Engineer: A tyrosine on a helix stands out at this site, on an exonuclease domain-containing protein from Membranihabitans. Our binder is a nanobody, numbered sequentially along its chain.

Target: MKFILFDLEATCWDGYHSNAIQEIIEIGALAINRYGEHMDEFDELVRPVINPRLSLYCQNLTGIQQQEVNAALDFETVYDDFETWANADVDTWFVSWGTFDPDLLREECERHLHADSLIGNYLDLRSAYTSMKDIPSRTGLVKALEYEEIDFEGTPHRALPDVLNMSDLFIRYLDSWDFS

Starting nanobody: QVQLVESGGGLVQAGDSLRLSCAASGRTSLIIHMAWFRQAPGKEREFVAAIFVYNDFAYYADSVRGRFTISKDNAKNTVNLRMNSLKSEDTAIYYCAATADSLFGGFGDPEEWDYWGQGTQVTVSS

The two are predicted to dock like this:
Amino acid sequence: MKFILFDLEATCWDGYHSNAIQEIIEIGALAINRYGEHMDEFDELVRPVINPRLSLYCQNLTGIQQQEVNAALDFETVYDDFETWANADVDTWFVSWGTFDPDLLREECERHLHADSLIGNYLDLRSAYTSMKDIPSRTGLVKALEYEEIDFEGTPHRALPDVLNMSDLFIRYLDSWDFS
Amino acid sequence: QVQLVESGGGLVQAGDSLRLSCAASGRTSLIIHMAWFRQAPGKEREFVAAIFVYNDFAYYADSVRGRFTISKDNAKNTVNLRMNSLKSEDTAIYYCAATADSLFGGFGDPEEWDYWGQGTQVTVSS
């Protein structure tokens, strides 16, 4: 049994573009074994194609600059690298904070590859955690870490740092999640 | 851990101006959005204005656009709401809210906001 914790950064806007198509600009992930040990990390930027110019809001929020995404590999290439890195099988579980990440990945796979995503078994850690603690279902990761007295380390709103902080919460309750 | 305290509410006449302040304390370095919501008697809590704390991006409900201004005072670690041309329908308890999450398109939903103040009463008489 292997766990792939992941987080996506996406093109985003200050709200007046609320119907704009979001595209992945960063994939961050952490492989954890069944004992809760960190095995490997993945962190790659992705070049958006539908809205290739990042909004100022997005750049300020994520710290990802226009020149960085301009130099990044396209989705098909980064996704192939991610799929190879994940090396998922029937006993692999994908984990994220909320369903935005797997839903966006599915949309991008349909758009660019005309295929389903690599995600088979999936745990929405936000739903599992907030249900376990009987707190609001839309509780953000930073607030959840606050409840656990876990200090957020590194740069927020970047994919791999967010995954690493989420992993502390995930591992603390590793015996409690439902993987059936 | 993040605490928000509103001030500046009171009784004013229609057409007057009023300035609300929200002081943030505790672990505020992770906060990226702050907002004002309001709740009139018998009504649901409704969005008024929000600010992205890294820059001057501000967002307003249609009912207050052009009359209200949200701003941040970094020196005092406060967010302010200047309310001009007040109307009787602006009478409400005004709440400060904050979150550490990115809120793409979700400003109007109170459940998207992690931290709340106690509220300050604004009453506009005709």

Analyst: Every structure and binding effect here is computed, not measured. The starting design, our first baseline, has no reliable docking position.

Engineer: Would a p.Ile32Met variant, in CDR1, lose grip on the target?

Analyst: Yes, its predicted grip loosens. Neither version docks convincingly, so contacts can't explain why.

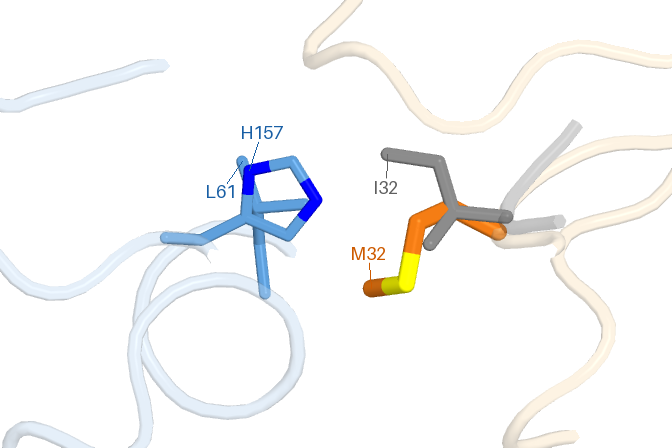
Here is p.Ile32Met near target Leu61 and His157, with the old side chain gray, the new one orange and target residues blue. The close-ups each come from a single predicted structure, whose polar contacts are dashed; the description keeps to bonds found in a majority of the models.

Engineer: Sort p.Ile32Val/p.Leu103Ile, in CDR1 and CDR3: stronger binder, weaker binder or no change?

Analyst: Weaker, by prediction. There is still no dependable pose to interpret.

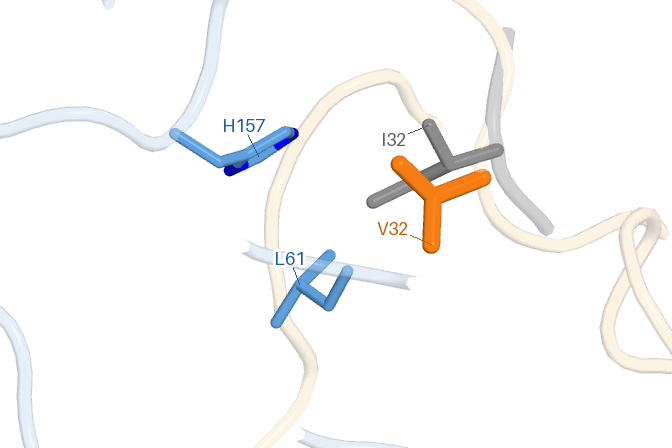
The p.Ile32Val mutation with target Leu61 and His157.

Engineer: Good or bad for binding: p.Asn55Gly/p.Asp101Glu?

Analyst: Good, as modelled, and a pose emerges. CDR3's Glu101 rests against target Gly140 and hydrogen-bonds to the backbone of Leu141 and Val142, perhaps helped by its extra reach. CDR2's Gly55 makes no lasting contact, though either mutation could be responsible. This becomes the baseline.

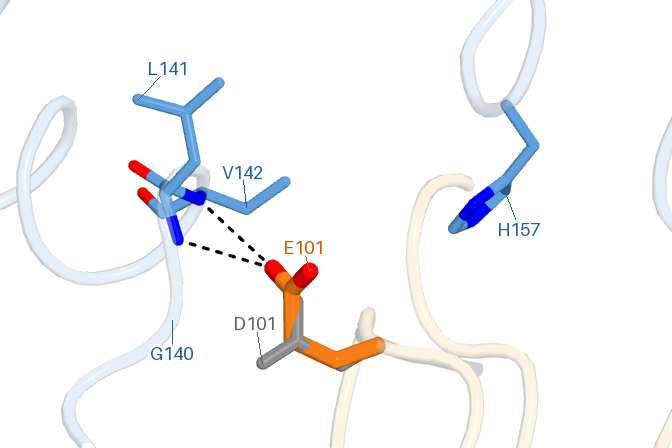
The p.Asp101Glu mutation with target Gly140, Leu141, Val142 and His157.

Engineer: Would p.Leu30Phe/p.Tyr115Gly lose grip?

Analyst: Yes, the computed grip loosens greatly, and the pose becomes uncertain. In the baseline, CDR1's Leu30 sits against hydrophobic target residues Val142, Phe152 and Pro156. CDR3's Tyr115 lies along target Lys143 and Glu146, hydrogen-bonding to the latter. Crowding the first patch or stripping the second could be costly.

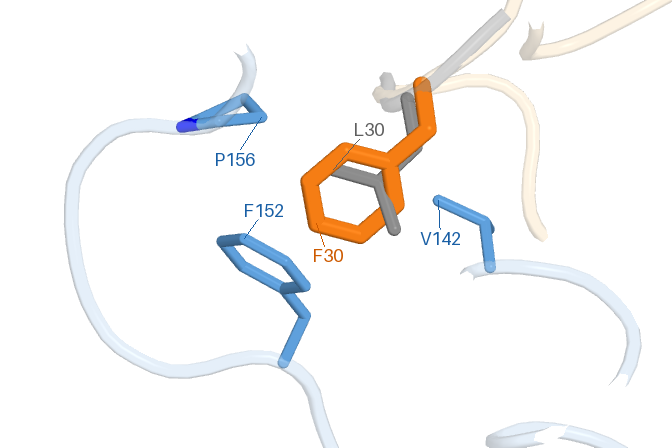
The p.Leu30Phe mutation with target Val142, Phe152 and Pro156.

Engineer: Which bin for p.Tyr115Glu alone?

Analyst: A weaker predicted binder, with no settled pose. Glutamate might pair with target Lys143, but it probably repels Glu146 and, like glycine, lacks the ring's packing surface.

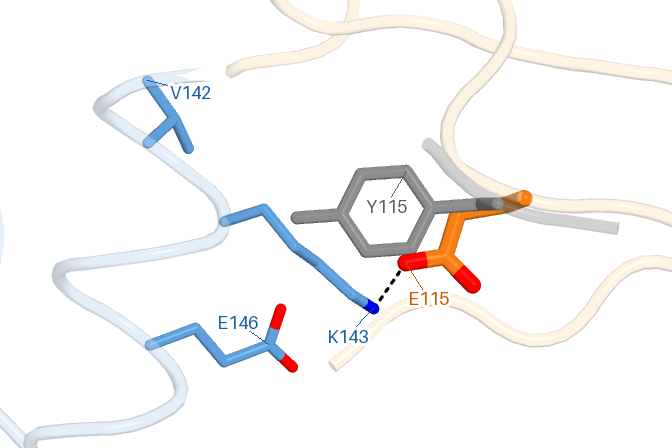
The p.Tyr115Glu mutation with target Val142, Lys143 and Glu146.

Engineer: Is p.Tyr54Phe, in CDR2, good or bad?

Analyst: Neither, in the prediction. The hydrogen bond to target Asn60 uses the binder's backbone and survives without the hydroxyl. Binder Tyr115 loses its bond to target Glu146 at no apparent cost. The baseline stays.

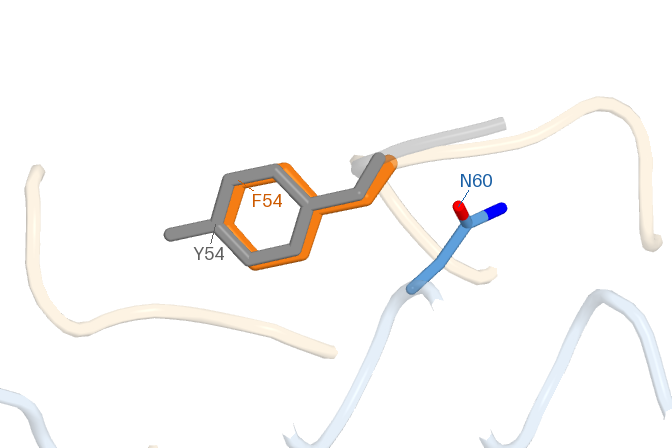
The p.Tyr54Phe mutation with target Asn60.

Engineer: Does p.Leu30Ile/p.Glu111Gln weaken the hold?

Analyst: Yes, it is expected to, and the docking becomes unreliable. Isoleucine branches closer to the backbone and may fit Leu30's hydrophobic patch poorly. CDR3's Glu111 only grazes target Arg138, but neutralizing it could also matter.

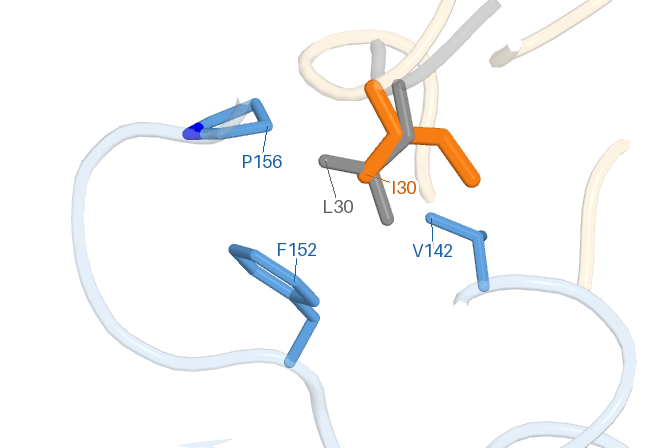
The p.Leu30Ile mutation with target Val142, Phe152 and Pro156.

Engineer: Stronger, weaker or unchanged with p.Ala100Ser/p.Glu101Asp?

Analyst: Weaker, as computed, with no trustworthy pose. Baseline Ala100 touches target Val142, and its backbone bonds to His157. Serine adds polarity there, while aspartate may fall short of the target backbone that Glu101 reaches. Their effects can't be separated.

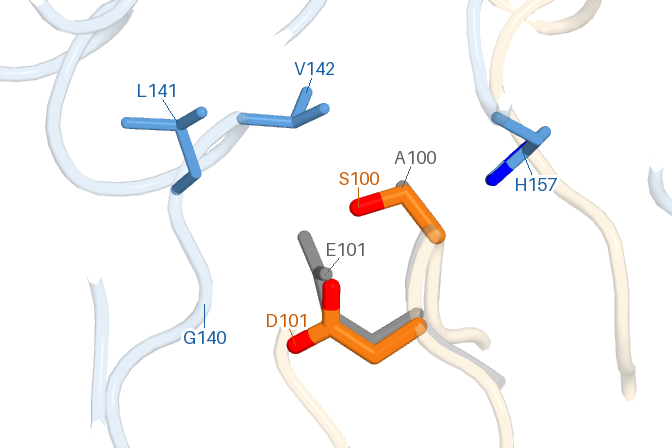
The p.Ala100Ser/p.Glu101Asp pair with target Gly140, Leu141, Val142 and His157.

Engineer: Good or bad: p.Ala100Tyr/p.Ser102Pro?

Analyst: Good for predicted binding. Tyr100 gives up the backbone bond to target His157 but spreads across Val142, Lys143 and Glu146, hydrogen-bonding to Glu146. Ser102 only skimmed target Tyr57, Leu61 and His157, whereas Pro102 nestles against Leu61. Binder Phe104 also reaches target Tyr57.

The added packing seems to outweigh contacts lost by the binder's first two residues and Tyr59. Both mutations enter the baseline.

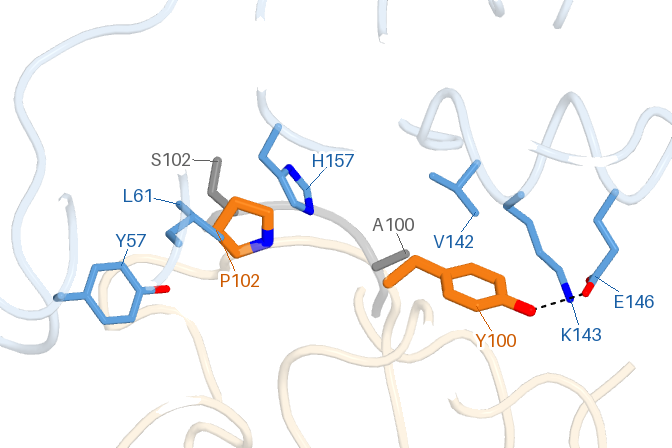
The p.Ala100Tyr/p.Ser102Pro pair with target Tyr57, Leu61, Val142, Lys143, Glu146 and His157.

Engineer: Would p.Ile32Asp/p.Gly105Gln lose grip?

Analyst: Yes, severely, in the model. Ile32 packs against target Leu61 and His157. Asp32 keeps His157 and hydrogen-bonds to it, but loses Leu61, and a charge probably suits this greasy spot badly. CDR3's Gln105 may contribute too, losing glycine's flexibility and its faint contact with target Gly15.

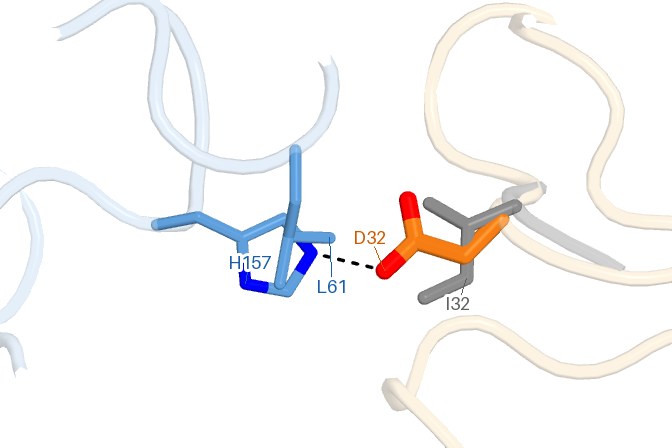
The p.Ile32Asp mutation with target Leu61 and His157.

Engineer: Where does p.His33Glu, in CDR1, fall?

Analyst: Under no predicted change. Glutamate preserves the hydrogen bond to target Tyr57 but loses histidine's packing there. Binder Arg27 gains a salt bridge to target Asp151, and binder Phe104 meets target Leu61, which may compensate. The baseline keeps histidine.

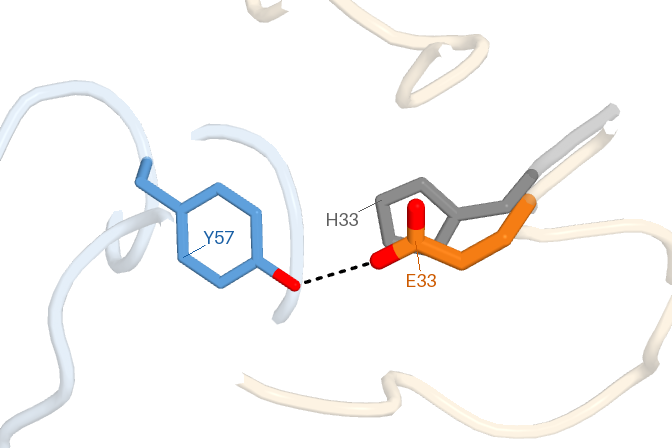
The p.His33Glu mutation with target Tyr57.

Engineer: Does p.Arg27Phe/p.His33Ile help or hurt?

Analyst: It hurts computed binding. Arg27 only brushed the target, while Phe27 packs against target Phe152 and Pro156. But Ile33 cannot hydrogen-bond to target Tyr57 and loses steady contact altogether. The pose shifts, with binder Phe52 leaving target Asn60 and Leu61 for Asp14. Position 33 may need a polar group, though the pairing leaves that uncertain.

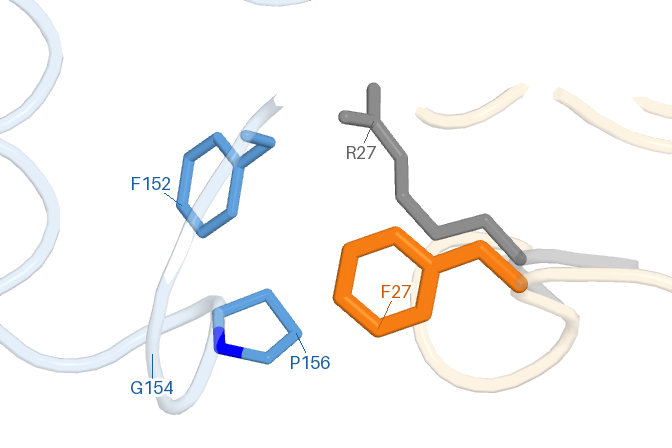
The p.Arg27Phe mutation with target Phe152, Gly154 and Pro156, the old binder overlaid on the new pose.

Engineer: Would p.Tyr54Pro loosen the grip?

Analyst: No, the predicted grip tightens. Proline trades the backbone hydrogen bond to target Asn60 for packing against it. Binder Pro102 gains target Tyr57, while binder Phe57 leaves target Asp14. Since phenylalanine made no difference here, proline's compact shape or stiffening of CDR2 may be the benefit. This is the new baseline.

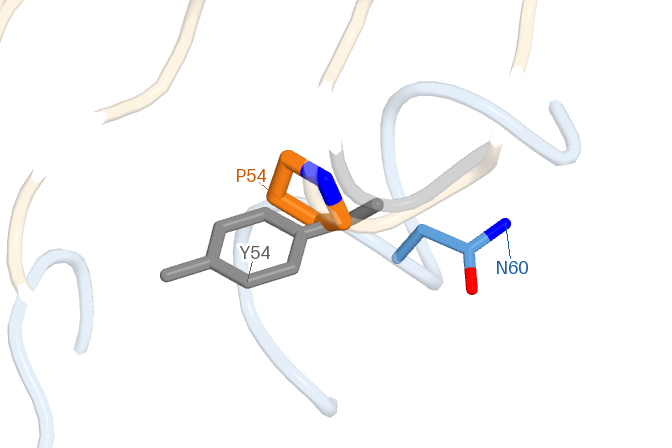
The p.Tyr54Pro mutation with target Asn60.

Engineer: Which bin takes p.Phe57Asp/p.Glu112Leu?

Analyst: Weaker, by prediction. Binder Phe57 covers target Leu56 and Tyr57. Aspartate abandons that packing and puts a negative charge near target Asp14, probably causing repulsion. CDR3's Leu112 gains contact with target Arg138, but the pair still falls short.

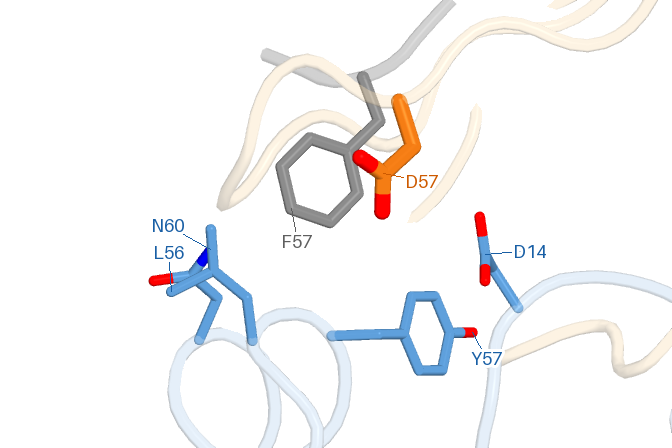
The p.Phe57Asp mutation with target Asp14, Leu56, Tyr57 and Asn60.

Engineer: Good or bad: p.Ile32Val by itself?

Analyst: Neither, as modelled. Valine still reaches target Leu61 and His157. Given the methionine and aspartate variants, a branched hydrophobic residue seems to suit this spot. Valine's earlier setback came with another mutation and a different baseline. We keep isoleucine.

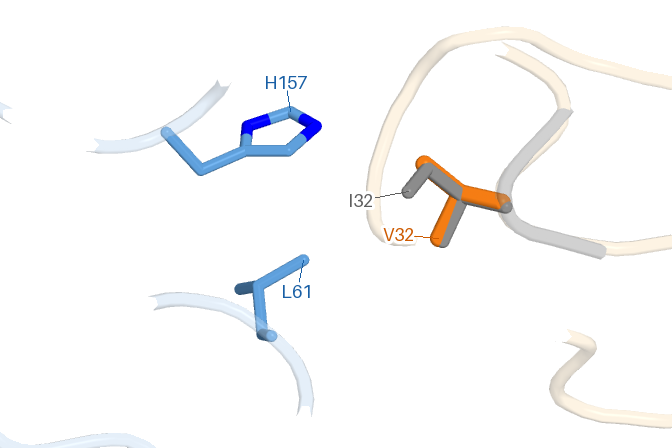
The lone p.Ile32Val mutation with target Leu61 and His157.

Engineer: Would p.Leu30Tyr/p.Phe52Val cost any grip?

Analyst: Yes, a great deal of predicted grip. Tyr30 retains leucine's three partners and adds a hydrogen bond to target Phe152's backbone. In CDR2, however, Val52 keeps only target Tyr57, losing Asn60 and Leu61. Binder Pro54 also leaves target Asn60, and binder Pro102 and Phe104 leave target Tyr57. Shrinking position 52 plausibly loosens this cluster, but the bulkier Tyr30 could share the blame.

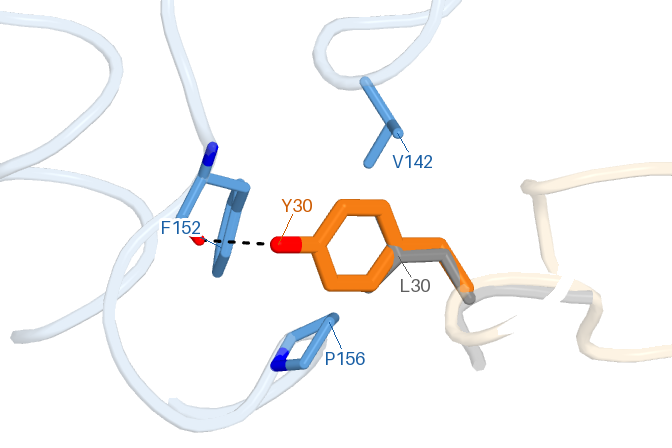
The p.Leu30Tyr mutation with target Val142, Phe152 and Pro156.

Engineer: Stronger, weaker or unchanged for p.Val53Leu/p.Gly108Lys?

Analyst: Essentially unchanged in the computation. Neither position, in CDR2 and CDR3 respectively, holds the target before or after. Binder Ile32 loses target Leu61, and binder Pro102 loses target Tyr57, without evident penalty. The baseline stands.

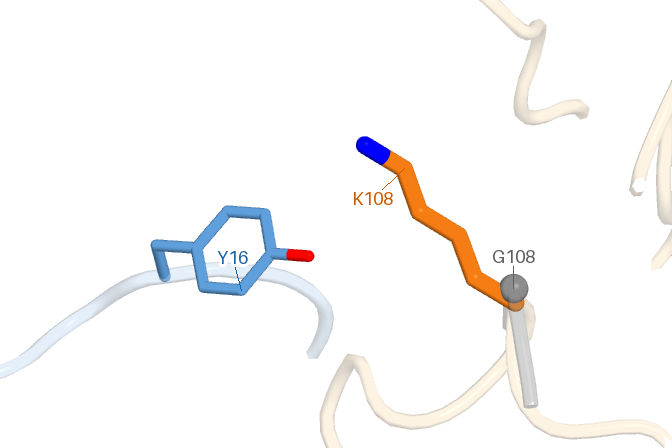
The p.Gly108Lys mutation with target Tyr16.

Engineer: Which design comes out best overall?

Analyst: The one carrying p.Tyr54Pro/p.Asn55Gly/p.Ala100Tyr/p.Asp101Glu/p.Ser102Pro. It is predicted to bind far better than the start, with moderate confidence in its interface.

Final nanobody: QVQLVESGGGLVQAGDSLRLSCAASGRTSLIIHMAWFRQAPGKEREFVAAIFVPGDFAYYADSVRGRFTISKDNAKNTVNLRMNSLKSEDTAIYYCAATYEPLFGGFGDPEEWDYWGQGTQVTVSS

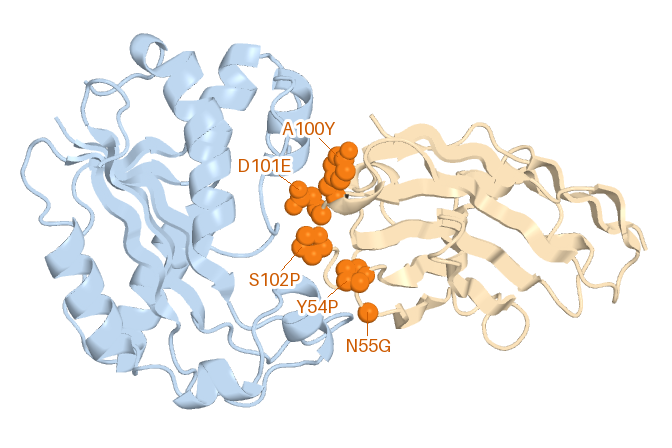
The final complex, with the target pale blue, the binder pale orange and side chains differing from the start as orange spheres.

Engineer: What does this target want from a binder?

Analyst: The predictions favor covering two patches. Around target Leu56, Tyr57, Asn60 and Leu61, they favor aromatics at binder positions 52, 57 and 104, prolines at 54 and 102, isoleucine or valine at 32, and a hydrogen-bonding side chain at 33.

Around target Val142, they favor binder Leu30 against target Phe152 and Pro156, and tyrosines at binder positions 100 and 115 facing target Lys143 and Glu146. Glutamate at binder position 101 accompanies the first gain, though it isn't among the final design's main contacts.

They argue against acidic residues at binder positions 32, 57 and 115, replacing Leu30, or shrinking Phe52. Most of that evidence comes from paired mutations, so it is tentative, but an extra hydrogen bond repeatedly fails to make up for lost packing.